# A Nanobody Against a Bacterial DUF4241 Protein, Change by Change

The target was a bacterial DUF4241 domain-containing protein, and the binder was a nanobody, a single antibody domain with three binding loops (CDR1, CDR2 and CDR3). The structures and binding effects described here are plausible, but all were computed and none was measured. Residues are numbered sequentially along each chain, not by an antibody scheme.

Target sequence: MAERINGKWLVGRVGVDAGMVMVGDPCYLSDYGKKSSDGFEWVEGEVEAQKTANEFEYSYSGACAATLSDNSAGELGNGSAVAVSSGYGDGQYPVYAHYNHEGRIERLEVVFVPDEEEEDVEEDDEEEFSCHECDTSLTEDEVIWATADGVLTMNGNPYCDACLPEEKEED

Starting binder: QVQLQESGGGLVQPGGSLRLSCAASGSTISDYPMGWYRQAPGKQRELVAAIDDYDGPYYADSVKGRFTISRDNAKNTVYLQMNSLKPEDTAVYYCTARSISSGERYWGQGTQVTVSS

Backbone model:
């Protein structure tokens, strides 16, 4: 089995309906939206942390204020999360993990604006396959997957209707 | 495309009050996070208050207890009530909004508030 090492893999997509995303430790989720008297000050050793100026609350309104700030981003609740604007607003955005040589995640990447396009290579709008025999372009609805013996299987080769081997009855 | 227009600024004595209004046009802004910035001469601008449809408002520490932000969605307008004004509140106040659907940021032209004896 292939290990994820020294590379970048898609690990999911995040849906955005508030024009922003937030990165934080799930153990703080029960404190979200609560005032400071409810929990932000209960962590031992953090009493003096509340003296930092212009801190945004760990709440929806704090995230809105942080993303309205000059950096379009900000720390919430003394480090409980970081909120950032999602570029062009609402959407669904890919999340990648970068793995080091030991298979540990070394970096998380959320892409709001894709990198510049690759060299101009002619590409169709939809997924495209090529017939194994005649190399004609096939859409997902047109492609037929079969073995060279004509057994229909998703582990086979792609064929068009005209080139599909007729060597086996199904079932 | 949203346009924001501030009003209500002026000259006021220390301890006085002013109410700023930010009227929006070109789109309904009921879902937009909105806020008030201020910038004094020679200083960086700062966000002083913000409001959204879900939680309570945000206030900078320098204005907590003295300023109140509110929104009237029927009038497509956001207000900033400023009480117990101090000379250090003297600045140009700007209304801002962010579209959650597009990420677009909008700014008003600003209204001057001067707190002086």
């Amino acid at each position: 089995m292939a290990e994820r090492i020294n590379g970048k893999w898609l690990v999911g997509r995040v849906g955005v309906d508030a024009g922003m995303v937030m990165v934080g430790d799930p153990c703080y989720l029960s404190d979200y939206g609560k005032k400071s008297s409810d929990g932000f000050e209960w962590v031992e050793g953090e009493v003096e942390a509340q003296k930092t100026a212009n801190e945004f609350e760990y709440s929806y309104s704090g995230a809105c204020a942080a993303t309205l700030s000059d950096n379009s981003a900000g720390e919430l609740g003394n480090g409980s999360a970081v909120a950032v604007s999602s570029g062009y607003g609402d959407g669904q955005y890919p999340v990648y993990a970068h793995y080091n040589h030991e298979g540990r995640i070394e970096r998380l990447e959320v892409v709001f604006v894709p990198d510049e396009e690759e060299e101009d290579v002619e590409e169709d709008d939809e997924e495209e396959f090529s017939c194994h025999e005649c190399d004609t372009s096939l859409t997902e609805d047109e492609v037929i997957w079969a073995t060279a013996d004509g057994v229909l299987t998703m582990n086979g080769n792609p064929y068009c209707d005209a080139c599909l081997p007729e060597e086996k009855e199904e079932d | 495309q949203v346009q924001l227009q501030e009003s209500g600024g002026g000259l006021v004595q220390p301890g006085g009050s002013l109410r700023l209004s930010c009227a929006a046009s070109g789109s309904t802004i009921s879902d937009y996070p909105m806020g008030w910035y201020r910038q004094a001469p020679g200083k960086q601008r700062e966000l002083v208050a913000a409001i959204d449809d879900y939680d309570g408002p945000y206030y900078a520490d320098s204005v907590k207890g003295r300023f109140t932000i509110s929104r009237d969605n029927a009038k497509n307008t956001v207000y900033l009530q400023m009480n117990s004004l101090k000379p250090e509140d003297t600045a140009v106040y700007y209304c801002t909004a962010r579209s959650i659907s597009s990420g677009e940021r909008y700014w008003g032209q600003g209204t001057q508030v001067t707190v002086s004896s």

The starting nanobody sat across a helical patch of the target, and CDR3 reached toward neighboring loops. Pro33 in CDR1 rested against the target's Cys64 and Leu68. CDR2 covered the helix: Ala50 and Tyr58 met Ala65, Asp52 touched Tyr60, Ser61 and Cys64, and Asp55 hydrogen-bonded to the backbone of Tyr60 and Ser61. In CDR3, Arg98 and Arg105 bonded to the target around Gly19, Thr67 and Leu68, while Ile100 and Ser101 paired backbone to backbone with Asp90. From the framework, Arg45 formed a salt bridge with Asp70.

Each round tested one or more changes on the best design so far, called the template.

## Round 1: Gly35→Ile, Ser102→Arg, Gly103→Ser

With Gly35→Ile, Ser102→Arg and Gly103→Ser together, the predicted hold of the binder on the target loosened. The template stayed as it was. In it, the binder's Gly35 lightly touched the target's Leu68, while Ser102 and Gly103 grazed Gly87, Tyr88 and Gly89. The variant had no reliably modelled placement, so its own contacts could not be read. The added bulk of isoleucine and arginine may have been hard to fit, but three changes made at once could not be told apart.

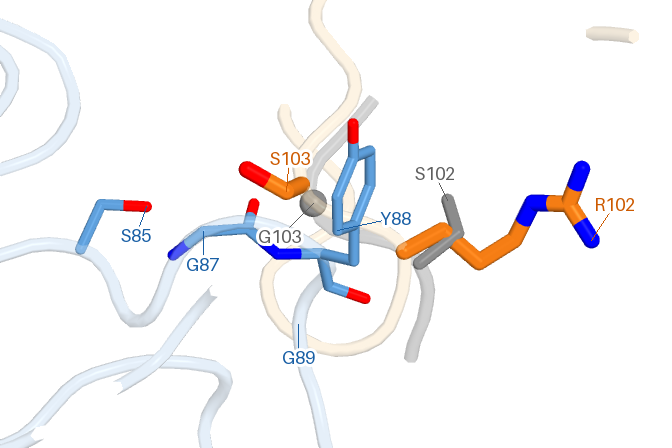
Close-up of Ser102→Arg and Gly103→Ser near target residues Ser85, Gly87, Tyr88 and Gly89, with the old side chains gray, the new ones orange and the target blue; the variant is laid onto the earlier design's pose. Only one of the repeated predictions is pictured each time, with dashes for its possible hydrogen bonds; the text counts only contacts that most of the models share.

## Round 2: Ile100→Pro

Predicted affinity class for Ile100→Pro: unaltered. The template kept Ile100. That CDR3 residue had rested on the target's Ala18 and paired backbone to backbone with Asp90, and the modelled proline did both as well. Binder Arg98 also picked up a hydrogen bond to the backbone of Ala18. Both side chains are nonpolar, which probably explains why either could sit against a small alanine.

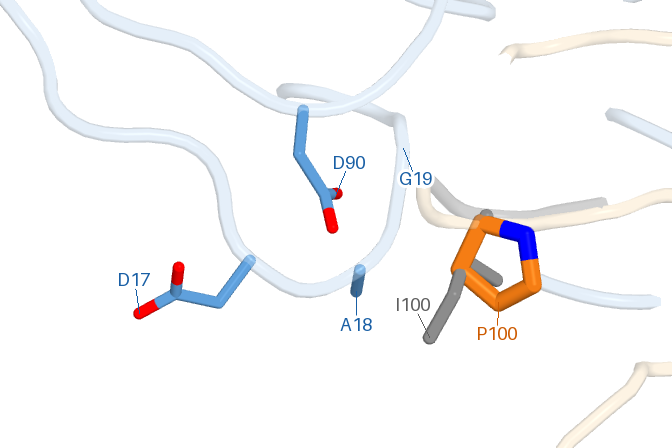
Close-up of Ile100→Pro with target residues Asp17, Ala18, Gly19 and Asp90.

## Round 3: Tyr54→Phe, Gly103→Pro

Tyr54→Phe and Gly103→Pro, applied together to this binder, were predicted to yield a looser binder of the target. Neither was carried forward. In the template, Tyr54 of CDR2 lay against the target's Tyr60, and Gly103 of CDR3 skimmed Gly87, Tyr88 and Gly89. Again the variant could not be placed with confidence. Proline is more rigid than glycine, which may have disturbed CDR3, but the pair was never separated and the contacts did not settle the matter.

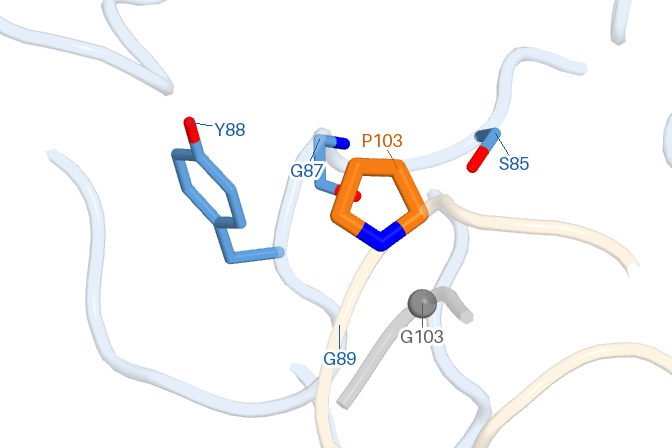
Close-up of Gly103→Pro near target residues Ser85, Gly87, Tyr88 and Gly89, with the variant laid onto the earlier design's pose.

## Round 4: Ala50→Phe

With Ala50→Phe, the binder's modelled grip on the target loosened, and the template kept its alanine. Ala50 sits in CDR2, where it met the target's Ala65, one small side chain against another. No dependable pose emerged for the phenylalanine. This was a single change, so the loss belonged to it. The likely reason is size: a large aromatic ring probably had too little room in a spot filled by alanine.

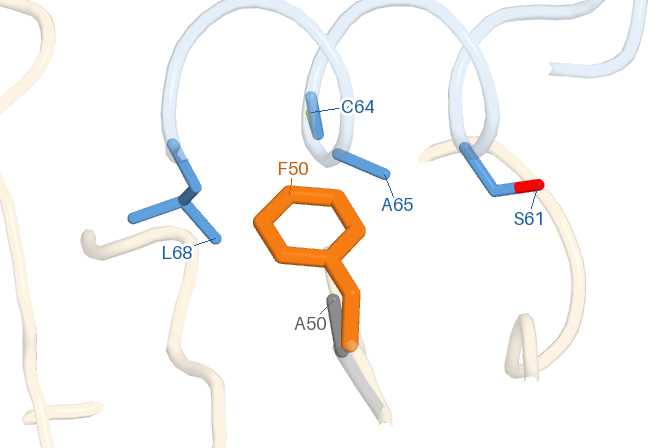
Close-up of Ala50→Phe near target residues Ser61, Cys64, Ala65 and Leu68, with the variant laid onto the earlier design's pose.

## Round 5: Tyr54→Gln, Arg98→Gly

Expected affinity class for Tyr54→Gln with Arg98→Gly: compromised. The template was left alone. Before the changes, Tyr54 touched the target's Tyr60, while Arg98 in CDR3 hydrogen-bonded to the backbone of Gly19 and to Thr67. Glycine has no side chain with which to make such bonds. Still, the variant lacked a trustworthy pose and the two changes came together, so the contacts could not show which one mattered.

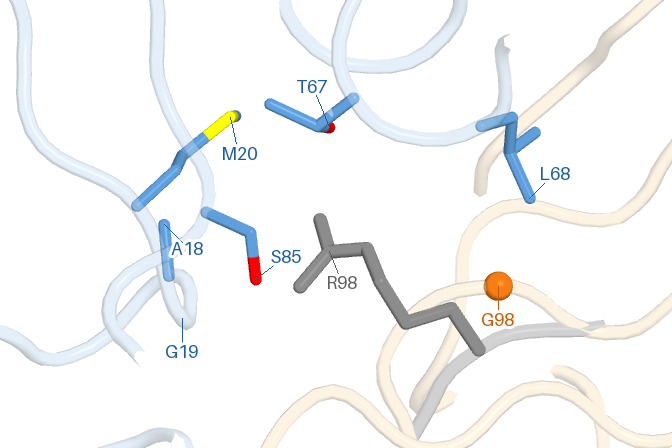
Close-up of Arg98→Gly near target residues Ala18, Gly19, Met20, Thr67, Leu68 and Ser85, with the variant laid onto the earlier design's pose.

## Round 6: Pro33→Ile, Ser102→Tyr

Pro33→Ile and Ser102→Tyr, applied together to this binder, were predicted to yield a far tighter binder of the target. Both changes entered the template. Ile33 kept Pro33's contacts with the target's Cys64 and Leu68, and Tyr102 still only brushed Tyr88 and Gly89. Elsewhere, binder Asp53 gained a hydrogen bond to Tyr60 and Thr96 settled against Leu68, while Asp55 gave up its hydrogen bonds to the backbone of Tyr60 and Ser61. Isoleucine's greasy side chain suits Leu68, which may have helped, but the pair shared the credit.

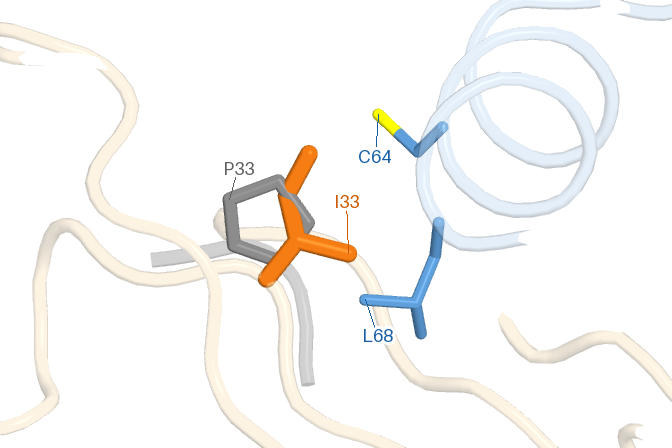
Close-up of Pro33→Ile with target residues Cys64 and Leu68.

## Round 7: Ile33→Thr, Asp53→Glu, Tyr54→Ser

With Ile33→Thr, Asp53→Glu and Tyr54→Ser together, the computed hold on the target loosened. The template kept all three original residues. Thr33 still reached the target's Cys64 and Leu68, and Glu53 kept both the hydrogen bond and the contact with Tyr60. Ser54, however, lost Tyr54's contact with Tyr60. New contacts appeared too: binder Leu47 and Arg98 met Leu68, and Ile100 paired backbone to backbone with Gly19. The smaller serine may have cost something, as may the more polar threonine, but the round could not divide the blame.

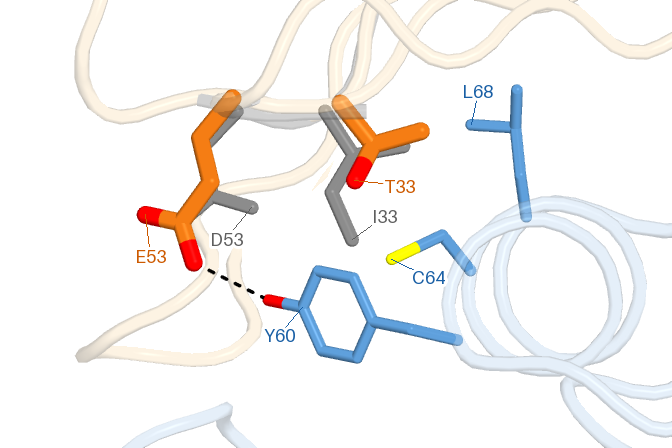
Close-up of Ile33→Thr and Asp53→Glu with target residues Tyr60, Cys64 and Leu68.

## Round 8: Thr28→Ser, Tyr32→Asp, Pro57→Ser

Predicted affinity class for Thr28→Ser, Tyr32→Asp and Pro57→Ser together: improved. All three joined the template. Yet residues 28 and 32, both in CDR1, had no lasting contact with the target before or after, and residue 57 in CDR2 touched Ser61 only lightly either way. The one other difference was a loss, as binder Asp52 no longer pressed against Ser61. The contacts did not explain this gain, and no single change could claim it.

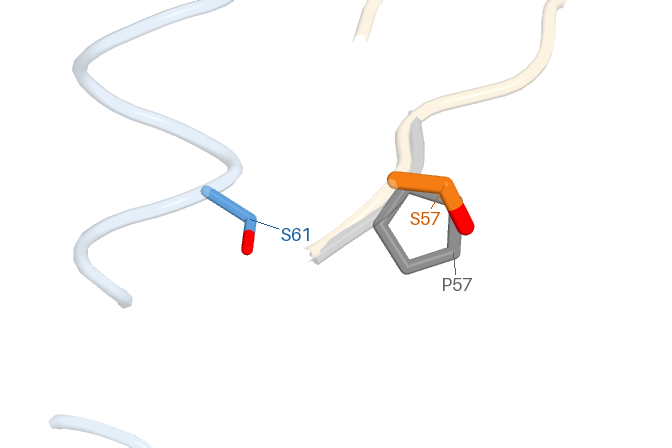
Close-up of Pro57→Ser with target residue Ser61.

## Round 9: Tyr54→Thr, Arg105→Lys

Tyr54→Thr and Arg105→Lys, applied together to this binder, gave a predicted binder equivalent to the template, which was kept. Thr54 still touched the target's Tyr60. In CDR3, Arg105 had hydrogen-bonded to the backbone of Leu68 and rested on that residue. Lys105 did the same and added a bond to the backbone of Ser69. Lysine is also long and positively charged, which probably let it stand in for arginine.

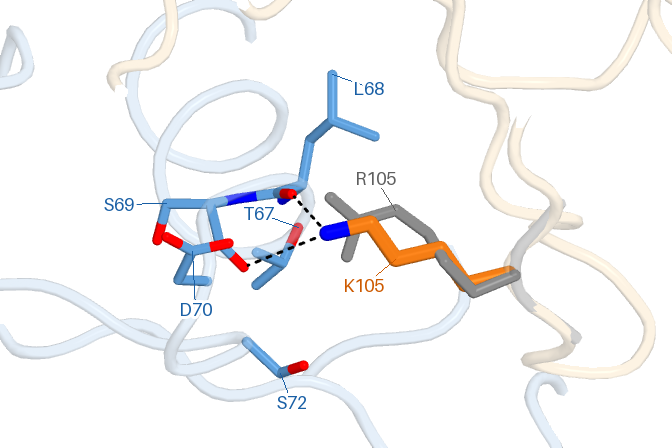
Close-up of Arg105→Lys with target residues Thr67, Leu68, Ser69, Asp70 and Ser72.

## Round 10: Asp52→Glu, Asp53→Asn, Arg98→Leu

With Asp52→Glu, Asp53→Asn and Arg98→Leu together, the modelled hold on the target was essentially unchanged, and none of the three was adopted. Glu52 kept the hydrogen bond to the target's Ser61, and Asn53 kept the one to Tyr60. Leu98 lost Arg98's hydrogen bonds to the Gly19 backbone and to Thr67, but it lay against Thr67 and Leu68, while binder Arg105 gained a bond to the Thr67 backbone. Greasy contact may have made up for the lost polar bonds.

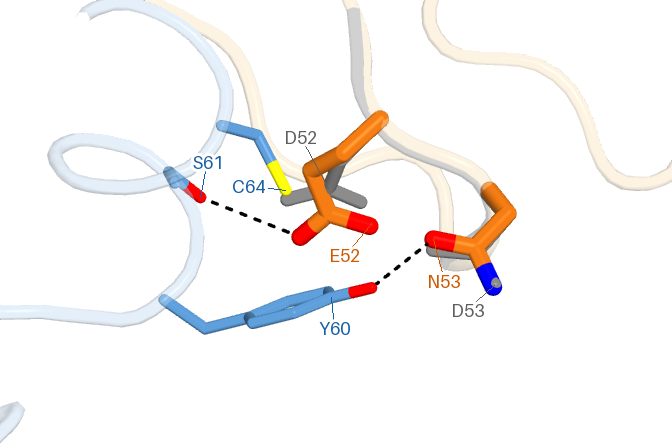
Close-up of Asp52→Glu and Asp53→Asn with target residues Tyr60, Ser61 and Cys64, with the old binder laid onto the new pose.

## Round 11: Gly56→Tyr

Expected affinity class for Gly56→Tyr: compromised. The template kept its glycine. Residue 56 in CDR2 made only slight contact with the target's Ser61, and the much larger tyrosine made no more. Meanwhile, its neighbor Asp52 touched Ser61 but lost its hydrogen bond to it. The bulky ring probably brought no useful contact of its own while disturbing a polar one nearby.

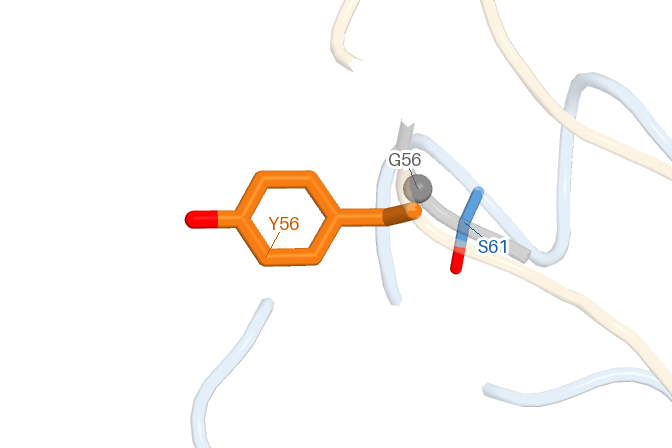
Close-up of Gly56→Tyr with target residue Ser61.

## Round 12: Tyr58→Trp

Tyr58→Trp, applied to this binder, was predicted to yield a tighter binder of the target, and it became part of the template. Tyr58, in CDR2, had rested on the target's Phe56 and Ala65. Trp58 kept both contacts and added a hydrogen bond to the backbone of Glu55. Since this change stood alone, the gain was its own. Tryptophan's larger aromatic surface, well suited to a phenylalanine, and the extra bond both probably contributed.

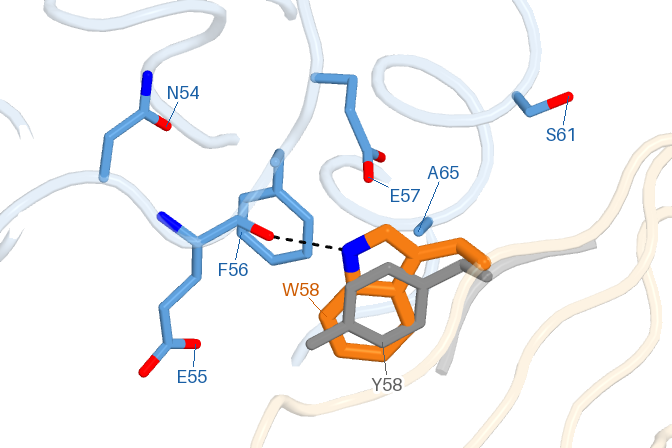
Close-up of Tyr58→Trp with target residues Asn54, Glu55, Phe56, Glu57, Ser61 and Ala65.

## Round 13: Asp52→Leu

With Asp52→Leu, the predicted hold of the binder on the target loosened by a large margin. The template kept Asp52, which touched the target's Tyr60 and Cys64 and hydrogen-bonded to Ser61. Leu52 kept the two contacts but lost the bond, and binder Asp53 let go of Tyr60 as well. A leucine side chain cannot hydrogen-bond, which probably accounts for much of the damage. Glu52, which kept the bond in round 10, fits that reading.

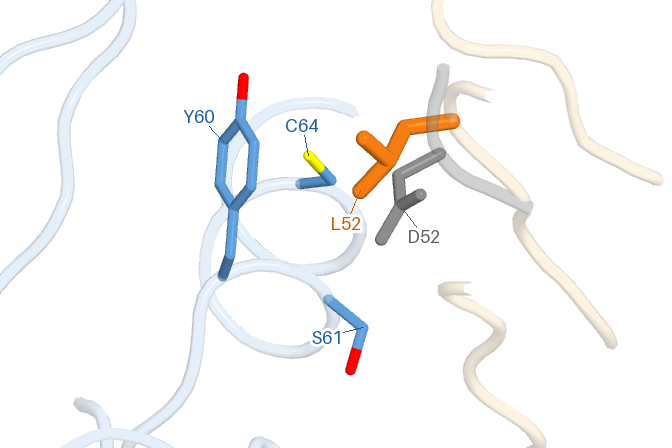
Close-up of Asp52→Leu with target residues Tyr60, Ser61 and Cys64.

## Round 14: Ile33→Leu

Predicted affinity class for Ile33→Leu: unaltered. The template kept isoleucine. Leu33 still met the target's Cys64 but no longer Leu68. Binder Arg98 exchanged its bonds to the Gly19 backbone and Thr67 for others to the Thr67 backbone and Ser72. The two side chains are alike in size and greasiness, which probably explains the even result.

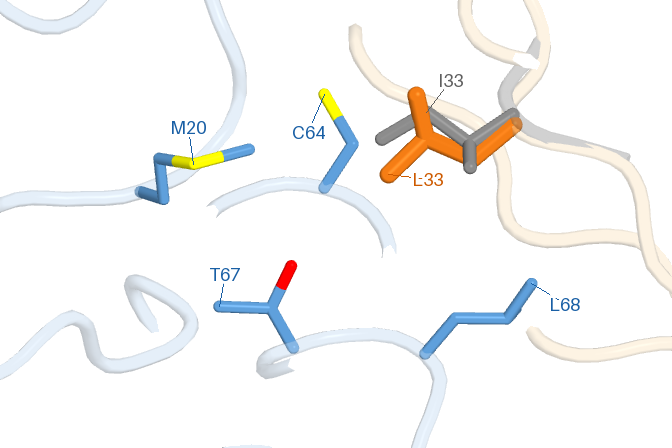
Close-up of Ile33→Leu with target residues Met20, Cys64, Thr67 and Leu68.

## Round 15: Ser101→Gly

Ser101→Gly, applied to this binder, was modelled as equivalent to the template, which did not change. Ser101 in CDR3 paired backbone to backbone with the target's Asp90, and Gly101 kept that pairing. The serine side chain was probably dispensable, since the contact never relied on it.

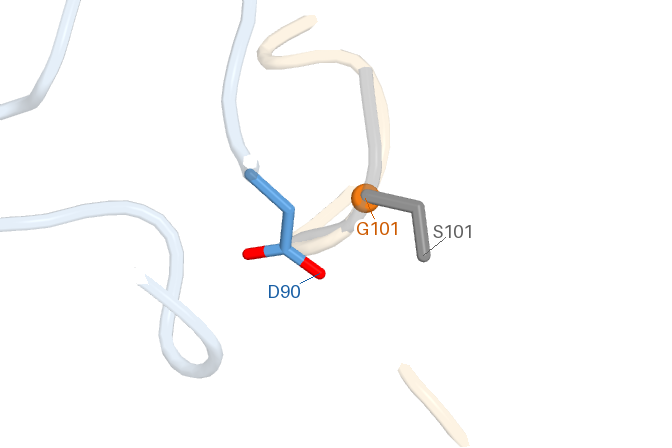
Close-up of Ser101→Gly with target residue Asp90.

## Round 16: Arg98→Ser

With Arg98→Ser, the computed hold on the target was about the same, and the template kept its arginine. Ser98 lost the hydrogen bonds to the target's Gly19 backbone and Thr67, and merely grazed Leu68. Binder Arg105 gained a bond to the Thr67 backbone, which may have offset part of the loss.

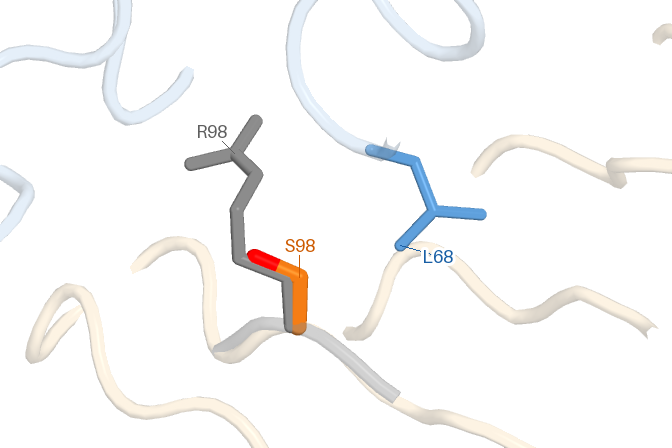
Close-up of Arg98→Ser with target residue Leu68, with the old binder laid onto the new pose.

## The final design

The best design was the template left by round 12. It carried Pro33→Ile, Ser102→Tyr, Thr28→Ser, Tyr32→Asp, Pro57→Ser and Tyr58→Trp, and it was predicted to bind far better than the start. Its modelled interface deserved moderate confidence.

Final binder: QVQLQESGGGLVQPGGSLRLSCAASGSSISDDIMGWYRQAPGKQRELVAAIDDYDGSWYADSVKGRFTISRDNAKNTVYLQMNSLKPEDTAVYYCTARSISYGERYWGQGTQVTVSS

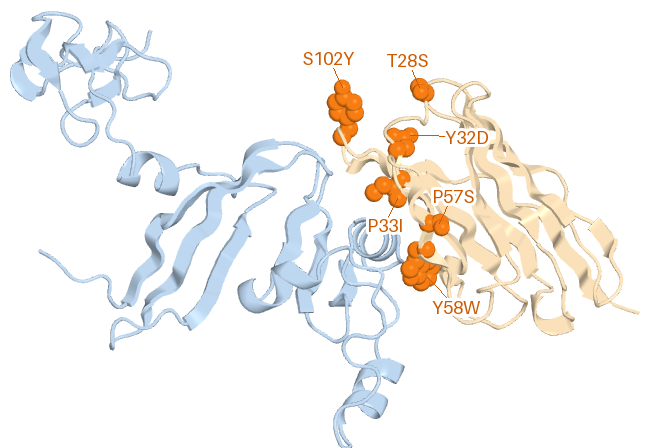
The whole final complex, with the target pale blue, the binder pale orange and the side chains that differ from the start shown as orange spheres.

## What this target wants from a binder

The predictions favored a binder that covered the helical patch from Tyr60 to Leu68 with CDR1 and CDR2 and used CDR3 to hold the loops beside it.

CDR2 carried the clearest lessons. Position 58 favored a large aromatic side chain, with tryptophan ahead of tyrosine against Phe56 and Ala65. Position 52 called for an acidic residue that could bond to Ser61: leucine was costly, while glutamate was tolerated in a combined round. Position 50 favored a small residue beside Ala65, and position 56 favored glycine over tyrosine. At position 54, threonine was tolerated alongside another change, while phenylalanine, glutamine and serine appeared only in weaker combinations, so its needs stayed unclear.

In CDR1, position 33 favored a greasy side chain near Cys64 and Leu68, with isoleucine and leucine about equal. Threonine there was tested only within a losing trio.

In CDR3, positions 100 and 101 seemed to work largely through backbone pairing with Asp90, so their side chains could vary. Position 105 suited a long, positive residue. Position 98 tolerated serine, and leucine in company. Tyrosine at 102 came with the largest gain, but alongside Ile33. Changes to Gly103 appeared only in losing combinations, so leaving it alone was the cautious choice. Framework Arg45, paired with Asp70, was never tested, though its opposite charge suits that site.

The predictions warned most clearly against bulk at positions 50 and 56 and against a greasy residue at 52. The gain from positions 28, 32 and 57 remained unexplained, and it is best treated as a result of the three together.